Our target was a polyubiquitin-like protein from jawed vertebrates: MGKIFQVIIYGLRDEKIIIDLGSTEEEMNNTTVLELKTKIVLRLPGNSDSPEDLRLIFANKELKDSAKLSDYQIKDNSVILMILRLPGKN

Our starting binder was an antibody Fv: VH: QVQLVQSGAEVKKPGASVKVSCKASGYTFTDYVINWVRQAPGQGLEWMGDIIFLADNIQYDKKFQGRVTMTRDTSISTAYMELSRLRSDDTAVYYCARKAIDGESPSGLGVWGQGTTVTVSS VL: DIQMTQSPSFLSASVGDRVTITCRASQGVRSYLAWYQQKPEKAPKRLIYAASKLASGVPSRFSGSGSGTEFTLTISSLQPEDFATYYCQQYQYVEFTFGQGTKLEIK

Co-folded model of the target and the binder:
Amino acid sequence: MGKIFQVIIYGLRDEKIIIDLGSTEEEMNNTTVLELKTKIVLRLPGNSDSPEDLRLIFANKELKDSAKLSDYQIKDNSVILMILRLPGKN
Amino acid sequence: QVQLVQSGAEVKKPGASVKVSCKASGYTFTDYVINWVRQAPGQGLEWMGDIIFLADNIQYDKKFQGRVTMTRDTSISTAYMELSRLRSDDTAVYYCARKAIDGESPSGLGVWGQGTTVTVSS
Amino acid sequence: DIQMTQSPSFLSASVGDRVTITCRASQGVRSYLAWYQQKPEKAPKRLIYAASKLASGVPSRFSGSGSGTEFTLTISSLQPEDFATYYCQQYQYVEFTFGQGTKLEIK
């Protein structure tokens, strides 16, 4: 069994979500921020949640949707902070 | 052993601005959120916004958008809330409150400042 | 914004009574709900977080329950120091709104 590459998502609300990003480092490195947000939202119950309502912060930088995780030097077991806003709010 | 100490009471005229400070004692290695909450005399608690201290990520309640500015100075562990174009109904006690972002600390606002009374009168 | 409505707004009770305060959210907030106690001229004090978890140092006569849109704070046997105003707060979505408060007075 190969290694599973993952990131750990902490929110402002006691949540800790582990997101699987693949079995190779290449799969993790090529994951976009938008793809990560999509995976996170699927783990959050709620009819109105969408990736665009989610803001992610790593190493004191807000992550841009089009960037790859590797652009921010995110690695296996990196901790990413999450903010979920009410839909339609920035 | 974290404490939040706020600046002293302020008396302002309508149309002025006020800037309240909130200094955290005790160093932490994790980021944290400073929330600003006000309470008009005899009224309930009203959330105004928050700032993620190290990330400098700011969120305002829509009610205050355009009049409130939240900032911080990491070198002195101090957050600030500035409210402009003051009206008499801005008379309130202004609180800061804090939560660590570490995935393990209890949620909700566990550490509160002592409050800063702002009186807006002509 | 998610509106948080507390019931009742005022409650008169005697020492030893069991008291229940409810909080209703206009939209589901899962279990991201806190309860605070505030005494006159003091900052609020967190009692309950995550709908049902008791904060450190809070007496066990306090308990919280509920999820989604309906939440309850219960004080199983009132003590003299429990006469205060109680607030719920949702923190599911940013714009972390408070209920209007419930003032608990001695009968």
């Amino acid at each position: 069994m190969g290694k599973i590459f993952q990131v750990i998502i902490y929110g402002l609300r006691d949540e800790k979500i582990i997101i699987d990003l693949g079995s190779t480092e290449e799969e993790m490195n090529n994951t976009t921020v938008l793809e990560l947000k999509t995976k996170i939202v699927l783990r959050l119950p709620g009819n109105s949640d969408s990736p665009e309502d989610l803001r992610l912060i790593f190493a004191n930088k807000e992550l841009k949707d089009s960037a790859k995780l590797s652009d921010y030097q995110i690695k296996d077991n990196s901790v990413i902070l999450m903010i979920l806003r009410l839909p339609g709010k920035n | 052993q974290v404490q939040l100490v706020q600046s002293g009471a302020e008396v302002k005229k309508p149309g002025a601005s006020v800037k309240v400070s909130c200094k955290a004692s005790g160093y932490t290695f994790t980021d944290y959120v400073i929330n600003w909450v006000r309470q008009a005399p005899g009224q309930g608690l009203e959330w105004m916004g928050d700032i993620i201290f190290l990330a400098d990520n700011i969120q305002y309640d829509k009610k205050f958008q355009g009049r409130v500015t939240m900032t911080r100075d990491t070198s002195i562990s101090t957050a600030y809330m500035e409210l402009s174009r003051l009206r008499s109904d801005d008379t309130a006690v202004y609180y800061c409150a804090r939560k660590a972002i570490d995935g393990e600390s209890p949620s909700g606002l566990g550490v509160w400042g002592q409050g800063t009374t702002v009186t807006v009168s002509s | 914004d998610i509106q948080m409505t507390q019931s009742p707004s005022f409650l008169s009770a005697s020492v030893g009574d069991r008291v229940t305060i409810t909080c209703r959210a206009s939209q589901g907030v899962r279990s991201y709900l806190a309860w605070y106690q505030q005494k006159p001229e003091k900052a609020p004090k967190r009692l309950i977080y995550a709908a049902s978890k008791l904060a450190s140092g809070v007496p066990s006569r306090f308990s919280g329950s509920g999820s989604g849109t309906e939440f309850t704070l219960t004080i199983s046997s009132l003590q003299p120091e429990d006469f205060a105003t109680y607030y719920c707060q949702q923190y599911q979505y940013v714009e972390f709104t408070f209920g209007q408060g419930t003032k608990l007075e001695i009968k």

The site was a stretch of target sheet, including Tyr10, Ile57, Val79, Leu81 and Ile83, with loops alongside that carried Leu12, Arg13 and Asp14, Asp49, Asn60, and Arg85 through Lys89. Binder residues are marked HC or LC, for heavy or light chain, and unmarked residues belong to the target. Numbering runs sequentially along each chain.

Every structure and binding effect here was computed, not measured. Each variant was built on the best design so far, the incumbent, and compared with it.

## Variant 1: HC V33Y/LC Y49P

HC Val33 grazed Leu12, while LC Tyr49, in the framework, had no lasting contact with the target. Bottom line on HC V33Y/LC Y49P: poorer predicted binding. The complex could not be modelled reliably. Crowding by tyrosine and backbone strain from proline were both plausible, and neither was isolated.

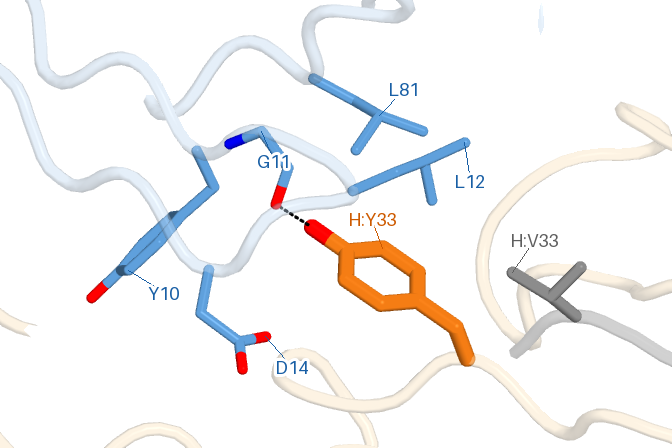
HC V33Y, with the old side chain gray, the new one orange, and target residues including Leu12 and Asp14 blue. Only one of the repeated predictions is pictured each time, with dashes for its possible hydrogen bonds; some don't hold up in repeat predictions, and the text doesn't count them.

## Variant 2: HC I101P/P106A

In the third heavy-chain loop, CDR-H3, HC Ile101 rested on Leu12 and HC Pro106 brushed Asp14. With I101P/P106A present, the binder's predicted hold loosened. No trustworthy pose emerged, though adding one proline and removing another may have reshaped the loop.

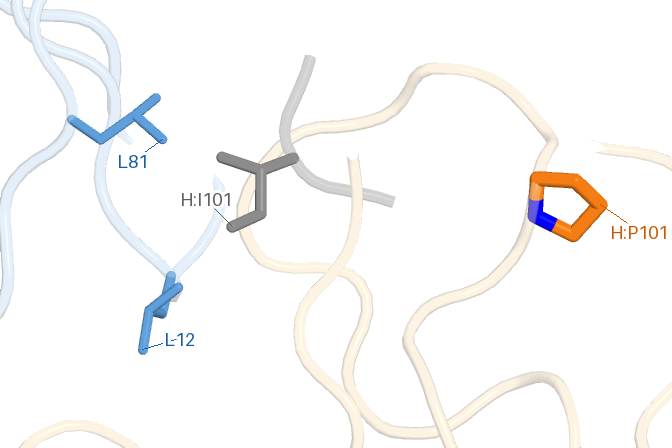
HC I101P, laid onto the earlier pose, beside target Leu12 and Leu81.

## Variant 3: HC N57Y

Over in CDR-H2, HC Asn57 lay against the target's Ile57. The binder bearing N57Y was predicted to engage the target far more tightly than the incumbent did, and took its place.

The tyrosine spanned Ile57, Leu81 and Ile83 and hydrogen-bonded to Arg85. Nearby, HC Ile52 gained Leu12, and HC Leu54 gained Tyr10 and Val79. Covering this hydrophobic face apparently outweighed losing HC Ser107's hydrogen bonding to Asp14 and LC Glu95's salt bridge with Lys89.

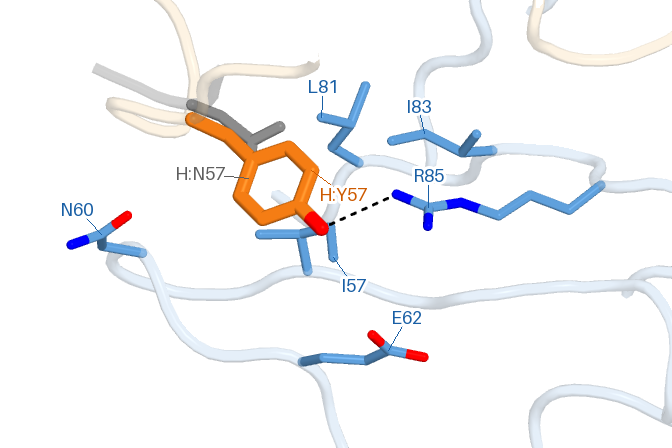
HC N57Y near target Ile57, Leu81, Ile83 and Arg85, with the old binder laid onto the new pose.

## Variant 4: HC K99I/S107T

HC Lys99 donated a hydrogen bond to the Leu12 backbone, and HC Ser107 sat against Asp14. Bottom line on K99I/S107T: much poorer predicted binding. The pose was uncertain, but isoleucine cannot replace lysine's amine, which made that bond a suspect.

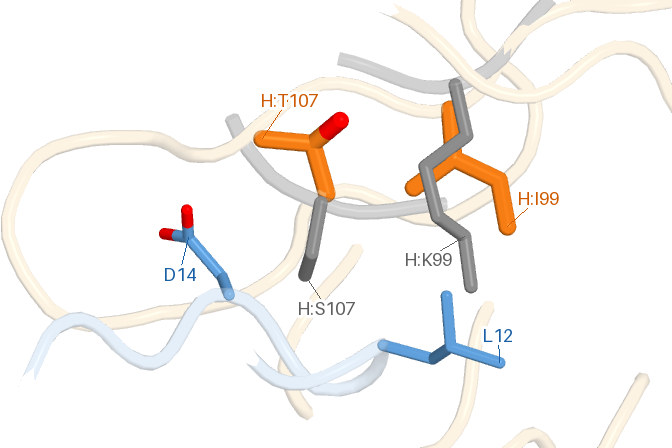
HC K99I/S107T, laid onto the earlier pose, beside target Leu12 and Asp14.

## Variant 5: HC K99M

Here HC Lys99, the partner of the Leu12 backbone, was swapped alone for methionine, which is similarly long and flexible. With K99M present, the predicted hold loosened sharply, again without a dependable pose. That suggested the charged amine mattered, and shape alone was not enough.

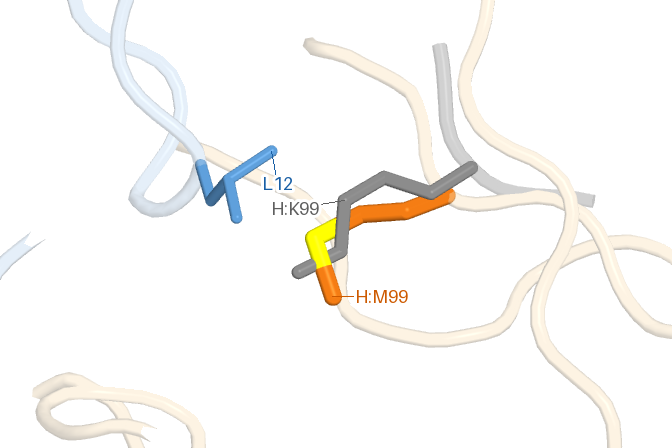
HC K99M, laid onto the earlier pose, beside target Leu12.

## Variant 6: HC L54V/D102G

HC Leu54 touched Tyr10 and Val79, while HC Asp102 sat near another acid, Asp14. The binder bearing L54V/D102G was predicted to engage more tightly than the incumbent, and both swaps were carried forward.

Valine kept the same partners, and glycine skimmed Tyr10, Glu15 and Lys16. Relief of charge repulsion was a reasonable explanation, although neither swap was tried alone.

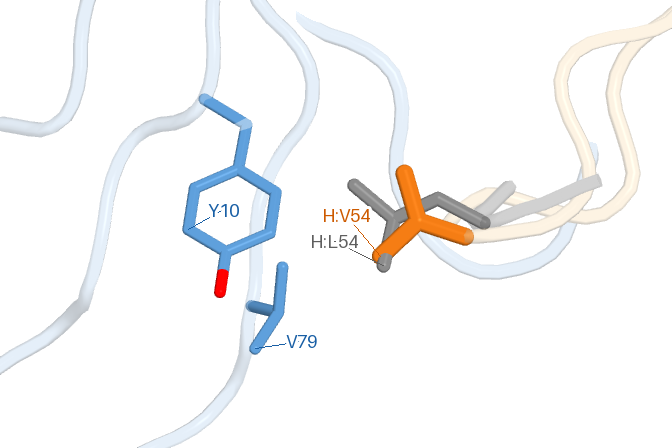
HC L54V beside target Tyr10 and Val79.

## Variant 7: LC R30S

LC Arg30 formed a salt bridge with Asp49 and hydrogen bonds to Ser48 and the Pro45 backbone, while lying close to the positive Arg13. Bottom line on R30S: predicted binding was about the same, and the incumbent stayed.

Serine made no lasting contact. Elsewhere, LC Tyr93 gained Pro87 and HC Gln59 lost its bond to Arg85. The arginine's attractions and repulsion may have roughly cancelled.

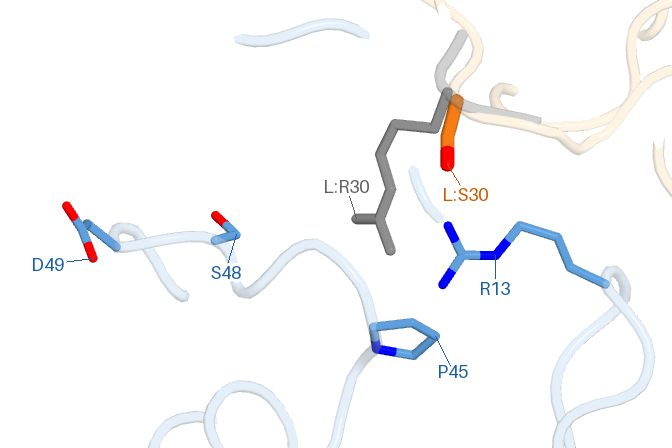
LC R30S with target Arg13, Pro45, Ser48 and Asp49.

## Variant 8: LC Y32E

LC Tyr32 leaned on Arg13, and this swap put an opposite charge beside that arginine. With Y32E present, the modelled hold became far looser.

Glutamate still touched Arg13, but formed no salt bridge and came close to Asp14. LC Tyr91 also lost Arg13, and gains elsewhere, including a salt bridge from HC Glu104 to Lys16, did not compensate. With an acid next door, Arg13 was probably better served by an aromatic ring.

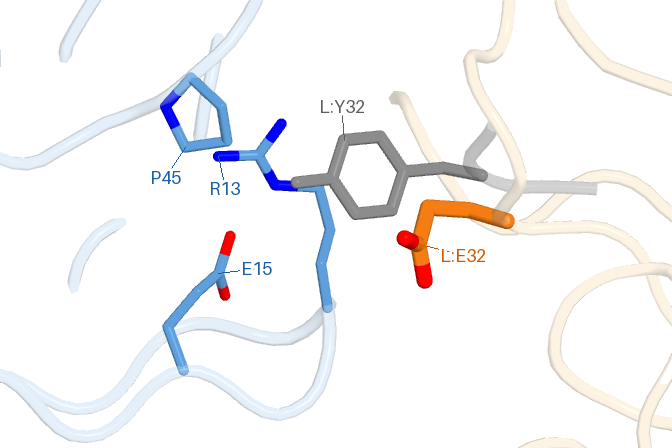
LC Y32E with target Arg13, Glu15 and Pro45.

## Variant 9: HC V54I/S107D

HC Val54 contacted Tyr10 and Val79, and in this incumbent HC Ser107 hydrogen-bonded to Asp14. The binder bearing V54I/S107D was predicted to engage about as tightly as the incumbent, and was not kept.

Isoleucine preserved valine's contacts. Aspartate gave up the hydrogen bonding and set a negative charge against Asp14, so the contacts did not readily explain the tie.

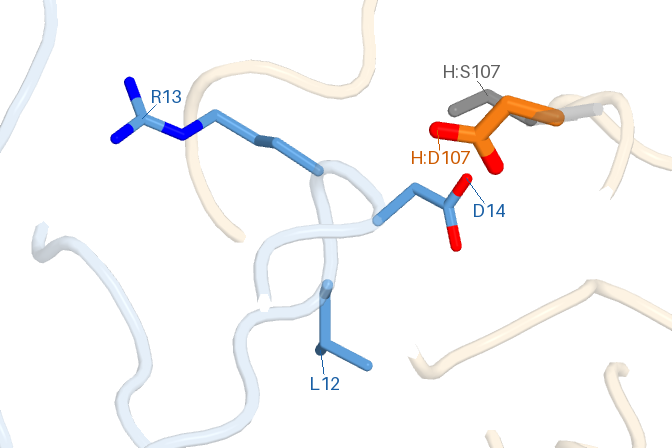
HC S107D beside target Leu12, Arg13 and Asp14.

## Variant 10: LC F96W

LC Phe96, in CDR-L3, pressed against Leu12. Bottom line on F96W: predicted binding was essentially unaffected, and phenylalanine stayed. Tryptophan met the same leucine and presumably did the same hydrophobic job.

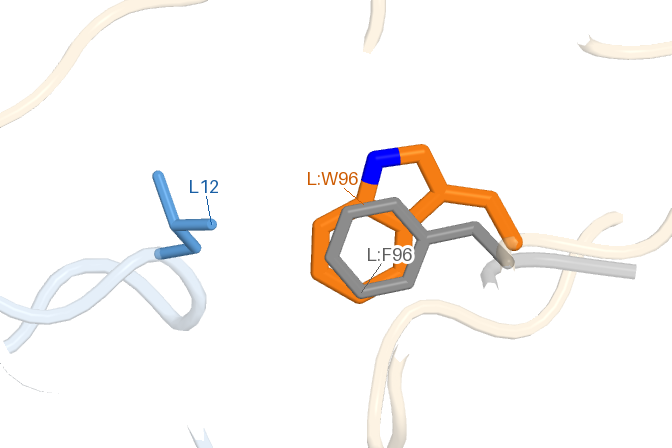
LC F96W beside target Leu12.

## Variant 11: HC A55G/LC Q92R

HC Ala55 touched Leu81 and shared a backbone hydrogen bond with Asn60. LC Gln92 hydrogen-bonded to Arg13 and Asp49. With HC A55G/LC Q92R present, the predicted hold weakened greatly.

Glycine kept the backbone bond but lost Leu81, and HC Val54 lost Val79. Arginine bonded to Ser48 and made a salt bridge with Asp49, yet brought positive charge near Arg13. Lost packing, repulsion or both could have been responsible.

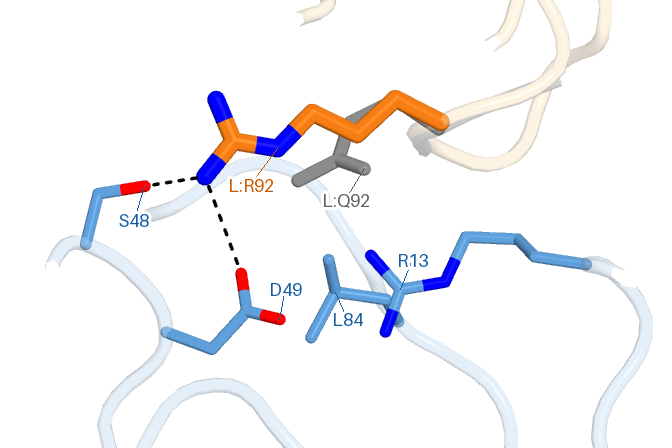
LC Q92R with target Arg13, Ser48, Asp49 and Leu84.

## Variant 12: HC I101F/LC F96Y

By now HC Ile101 rested on Tyr10, while LC Phe96 still met Leu12. The binder bearing HC I101F/LC F96Y was predicted to engage far less tightly than the incumbent.

The new phenylalanine reached Tyr10, Leu12 and Leu81, and the tyrosine kept Leu12. However, HC Val54 lost Tyr10 and HC Gln59 lost its bond to Arg85. Perhaps the bulkier side chain displaced its neighbours, or the added hydroxyl suited its hydrophobic surroundings poorly.

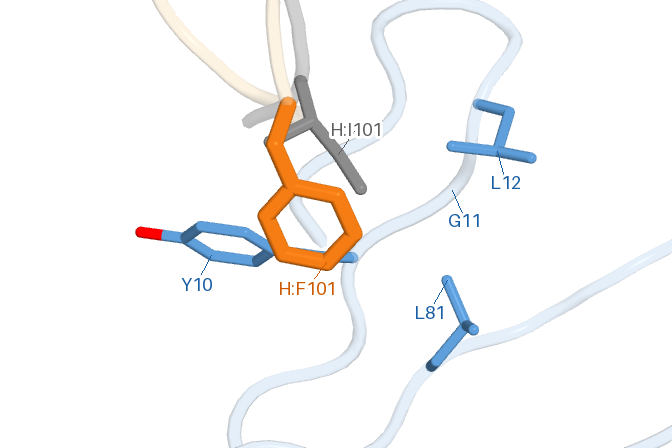
HC I101F among target Tyr10, Gly11, Leu12 and Leu81.

## Variant 13: HC D56A/K99T

HC Asp56 only just reached Asn60, while HC Lys99 lay against Leu12 and bonded to its backbone. Bottom line on D56A/K99T: much poorer computed binding.

Alanine still grazed Asn60, but threonine had no steady contact. It was probably too short to stand in for lysine, in keeping with K99M, though D56A may have contributed.

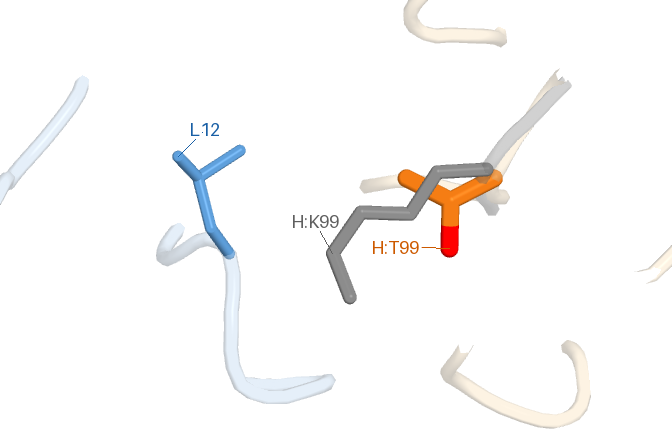
HC K99T beside target Leu12.

## Variant 14: HC I101Y

This swap put a tyrosine where HC Ile101 met Tyr10. With I101Y present, the predicted hold loosened. The ring still touched Tyr10, and LC Tyr93 gained Pro87, so the contacts offered no clear cause. The space may simply have suited a compact side chain better.

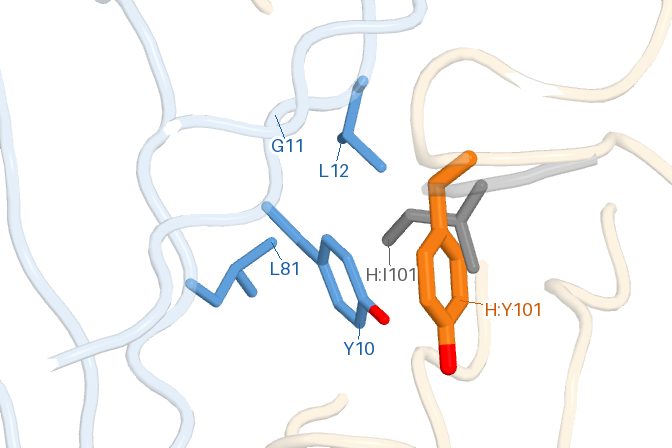
HC I101Y among target Tyr10, Gly11, Leu12 and Leu81.

## Variant 15: HC A55E

HC Ala55 sat against Leu81, its backbone paired with that of Asn60. The binder bearing A55E was predicted to engage far less tightly than the incumbent.

Glutamate kept those contacts, added Ile57 and Phe58, and bonded to the Ala59 backbone, while HC Val54 lost Tyr10. Stripping water from a charge amid hydrophobic residues likely cost more than the extra contacts returned.

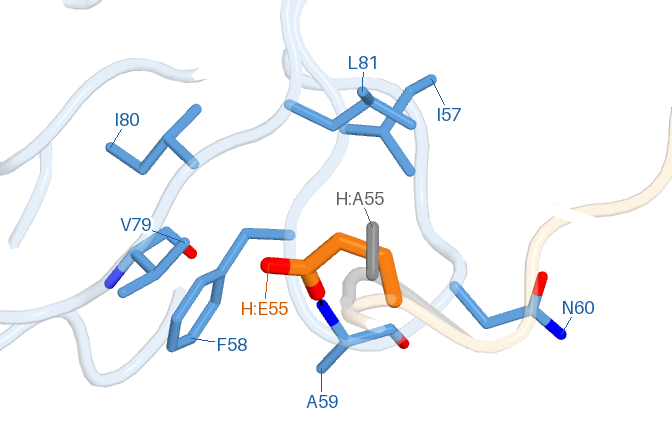
HC A55E with target residues including Ile57, Phe58, Ala59, Asn60 and Leu81.

## Variant 16: HC E104K/P106S

HC Glu104 made glancing contact with Lys16, as HC Pro106 did with Asp14. Bottom line on E104K/P106S: improved predicted binding, and a new incumbent.

The backbones of HC Lys104, HC Ser105 and HC Ser106 all hydrogen-bonded to Asp14, and LC Asp1 gained a salt bridge with Lys89. Proline lacks a backbone NH, so replacing it may have helped the loop cradle the acid. The charge reversal could also have helped, and the two were not separated.

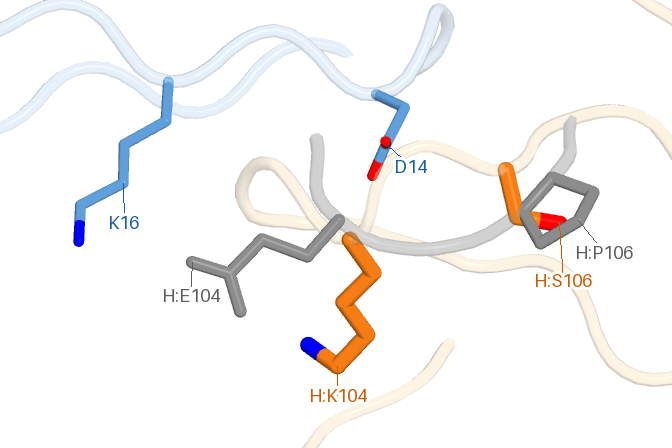
HC E104K/P106S beside target Asp14 and Lys16.

## Variant 17: HC I52P/G102Y

HC Ile52 contacted Leu12 and Leu81, while HC Gly102 skimmed Tyr10 and Asp14 through Lys16. With I52P/G102Y present, the predicted hold loosened drastically. The binder could not be placed with confidence. Proline might have distorted CDR-H2, or tyrosine might have crowded CDR-H3.

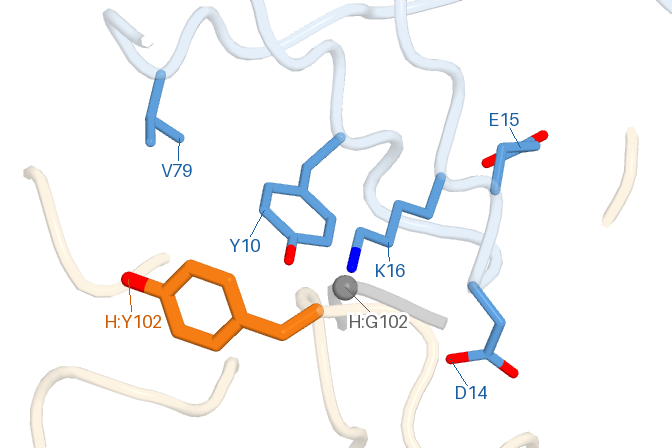
HC G102Y with target Tyr10, Asp14, Glu15, Lys16 and Val79.

## What this target wanted

The best design carried HC L54V/N57Y/D102G/E104K/P106S and was predicted to bind far better than the start, with a confidently modelled interface: VH: QVQLVQSGAEVKKPGASVKVSCKASGYTFTDYVINWVRQAPGQGLEWMGDIIFVADYIQYDKKFQGRVTMTRDTSISTAYMELSRLRSDDTAVYYCARKAIGGKSSSGLGVWGQGTTVTVSS VL: DIQMTQSPSFLSASVGDRVTITCRASQGVRSYLAWYQQKPEKAPKRLIYAASKLASGVPSRFSGSGSGTEFTLTISSLQPEDFATYYCQQYQYVEFTFGQGTKLEIK

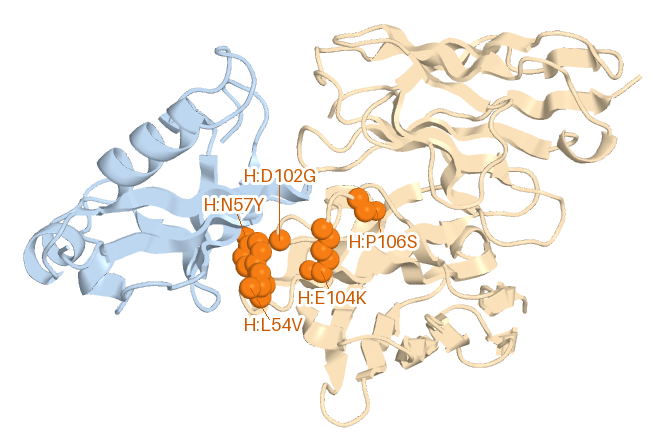
The whole final complex, with the target pale blue, the binder pale orange, and side chains that differ from the start as orange spheres.

So what should we take away? On the sheet, the predictions favored hydrophobic cover from CDR-H2. The clearest case was HC Tyr57 across Ile57, Leu81 and Ile83, accompanied by HC Ile52, an aliphatic residue at HC 54 and the small HC Ala55.

At the Leu12 to Asp14 loop, they favored a suitable partner for each residue. Leu12 took HC Lys99 at its backbone and phenylalanine or tryptophan at LC 96. Arg13 lay against LC Tyr32 and LC Tyr91 and bonded to the neutral LC Gln92. Asp14 took backbone hydrogen bonds from a less acidic CDR-H3, which kept HC Ile101 on Tyr10. LC Tyr93 and LC Val94 covered Ile83 through Pro87 but were never varied, while LC 30 tolerated serine.

The predictions argued against removing the amine at HC 99, placing acids at HC 55 or LC 32, and putting aromatic rings at HC 101. New prolines also fared poorly, though always alongside another swap. Extra contacts alone were no guarantee of tighter predicted binding: a side chain's size and charge also had to suit its neighbours.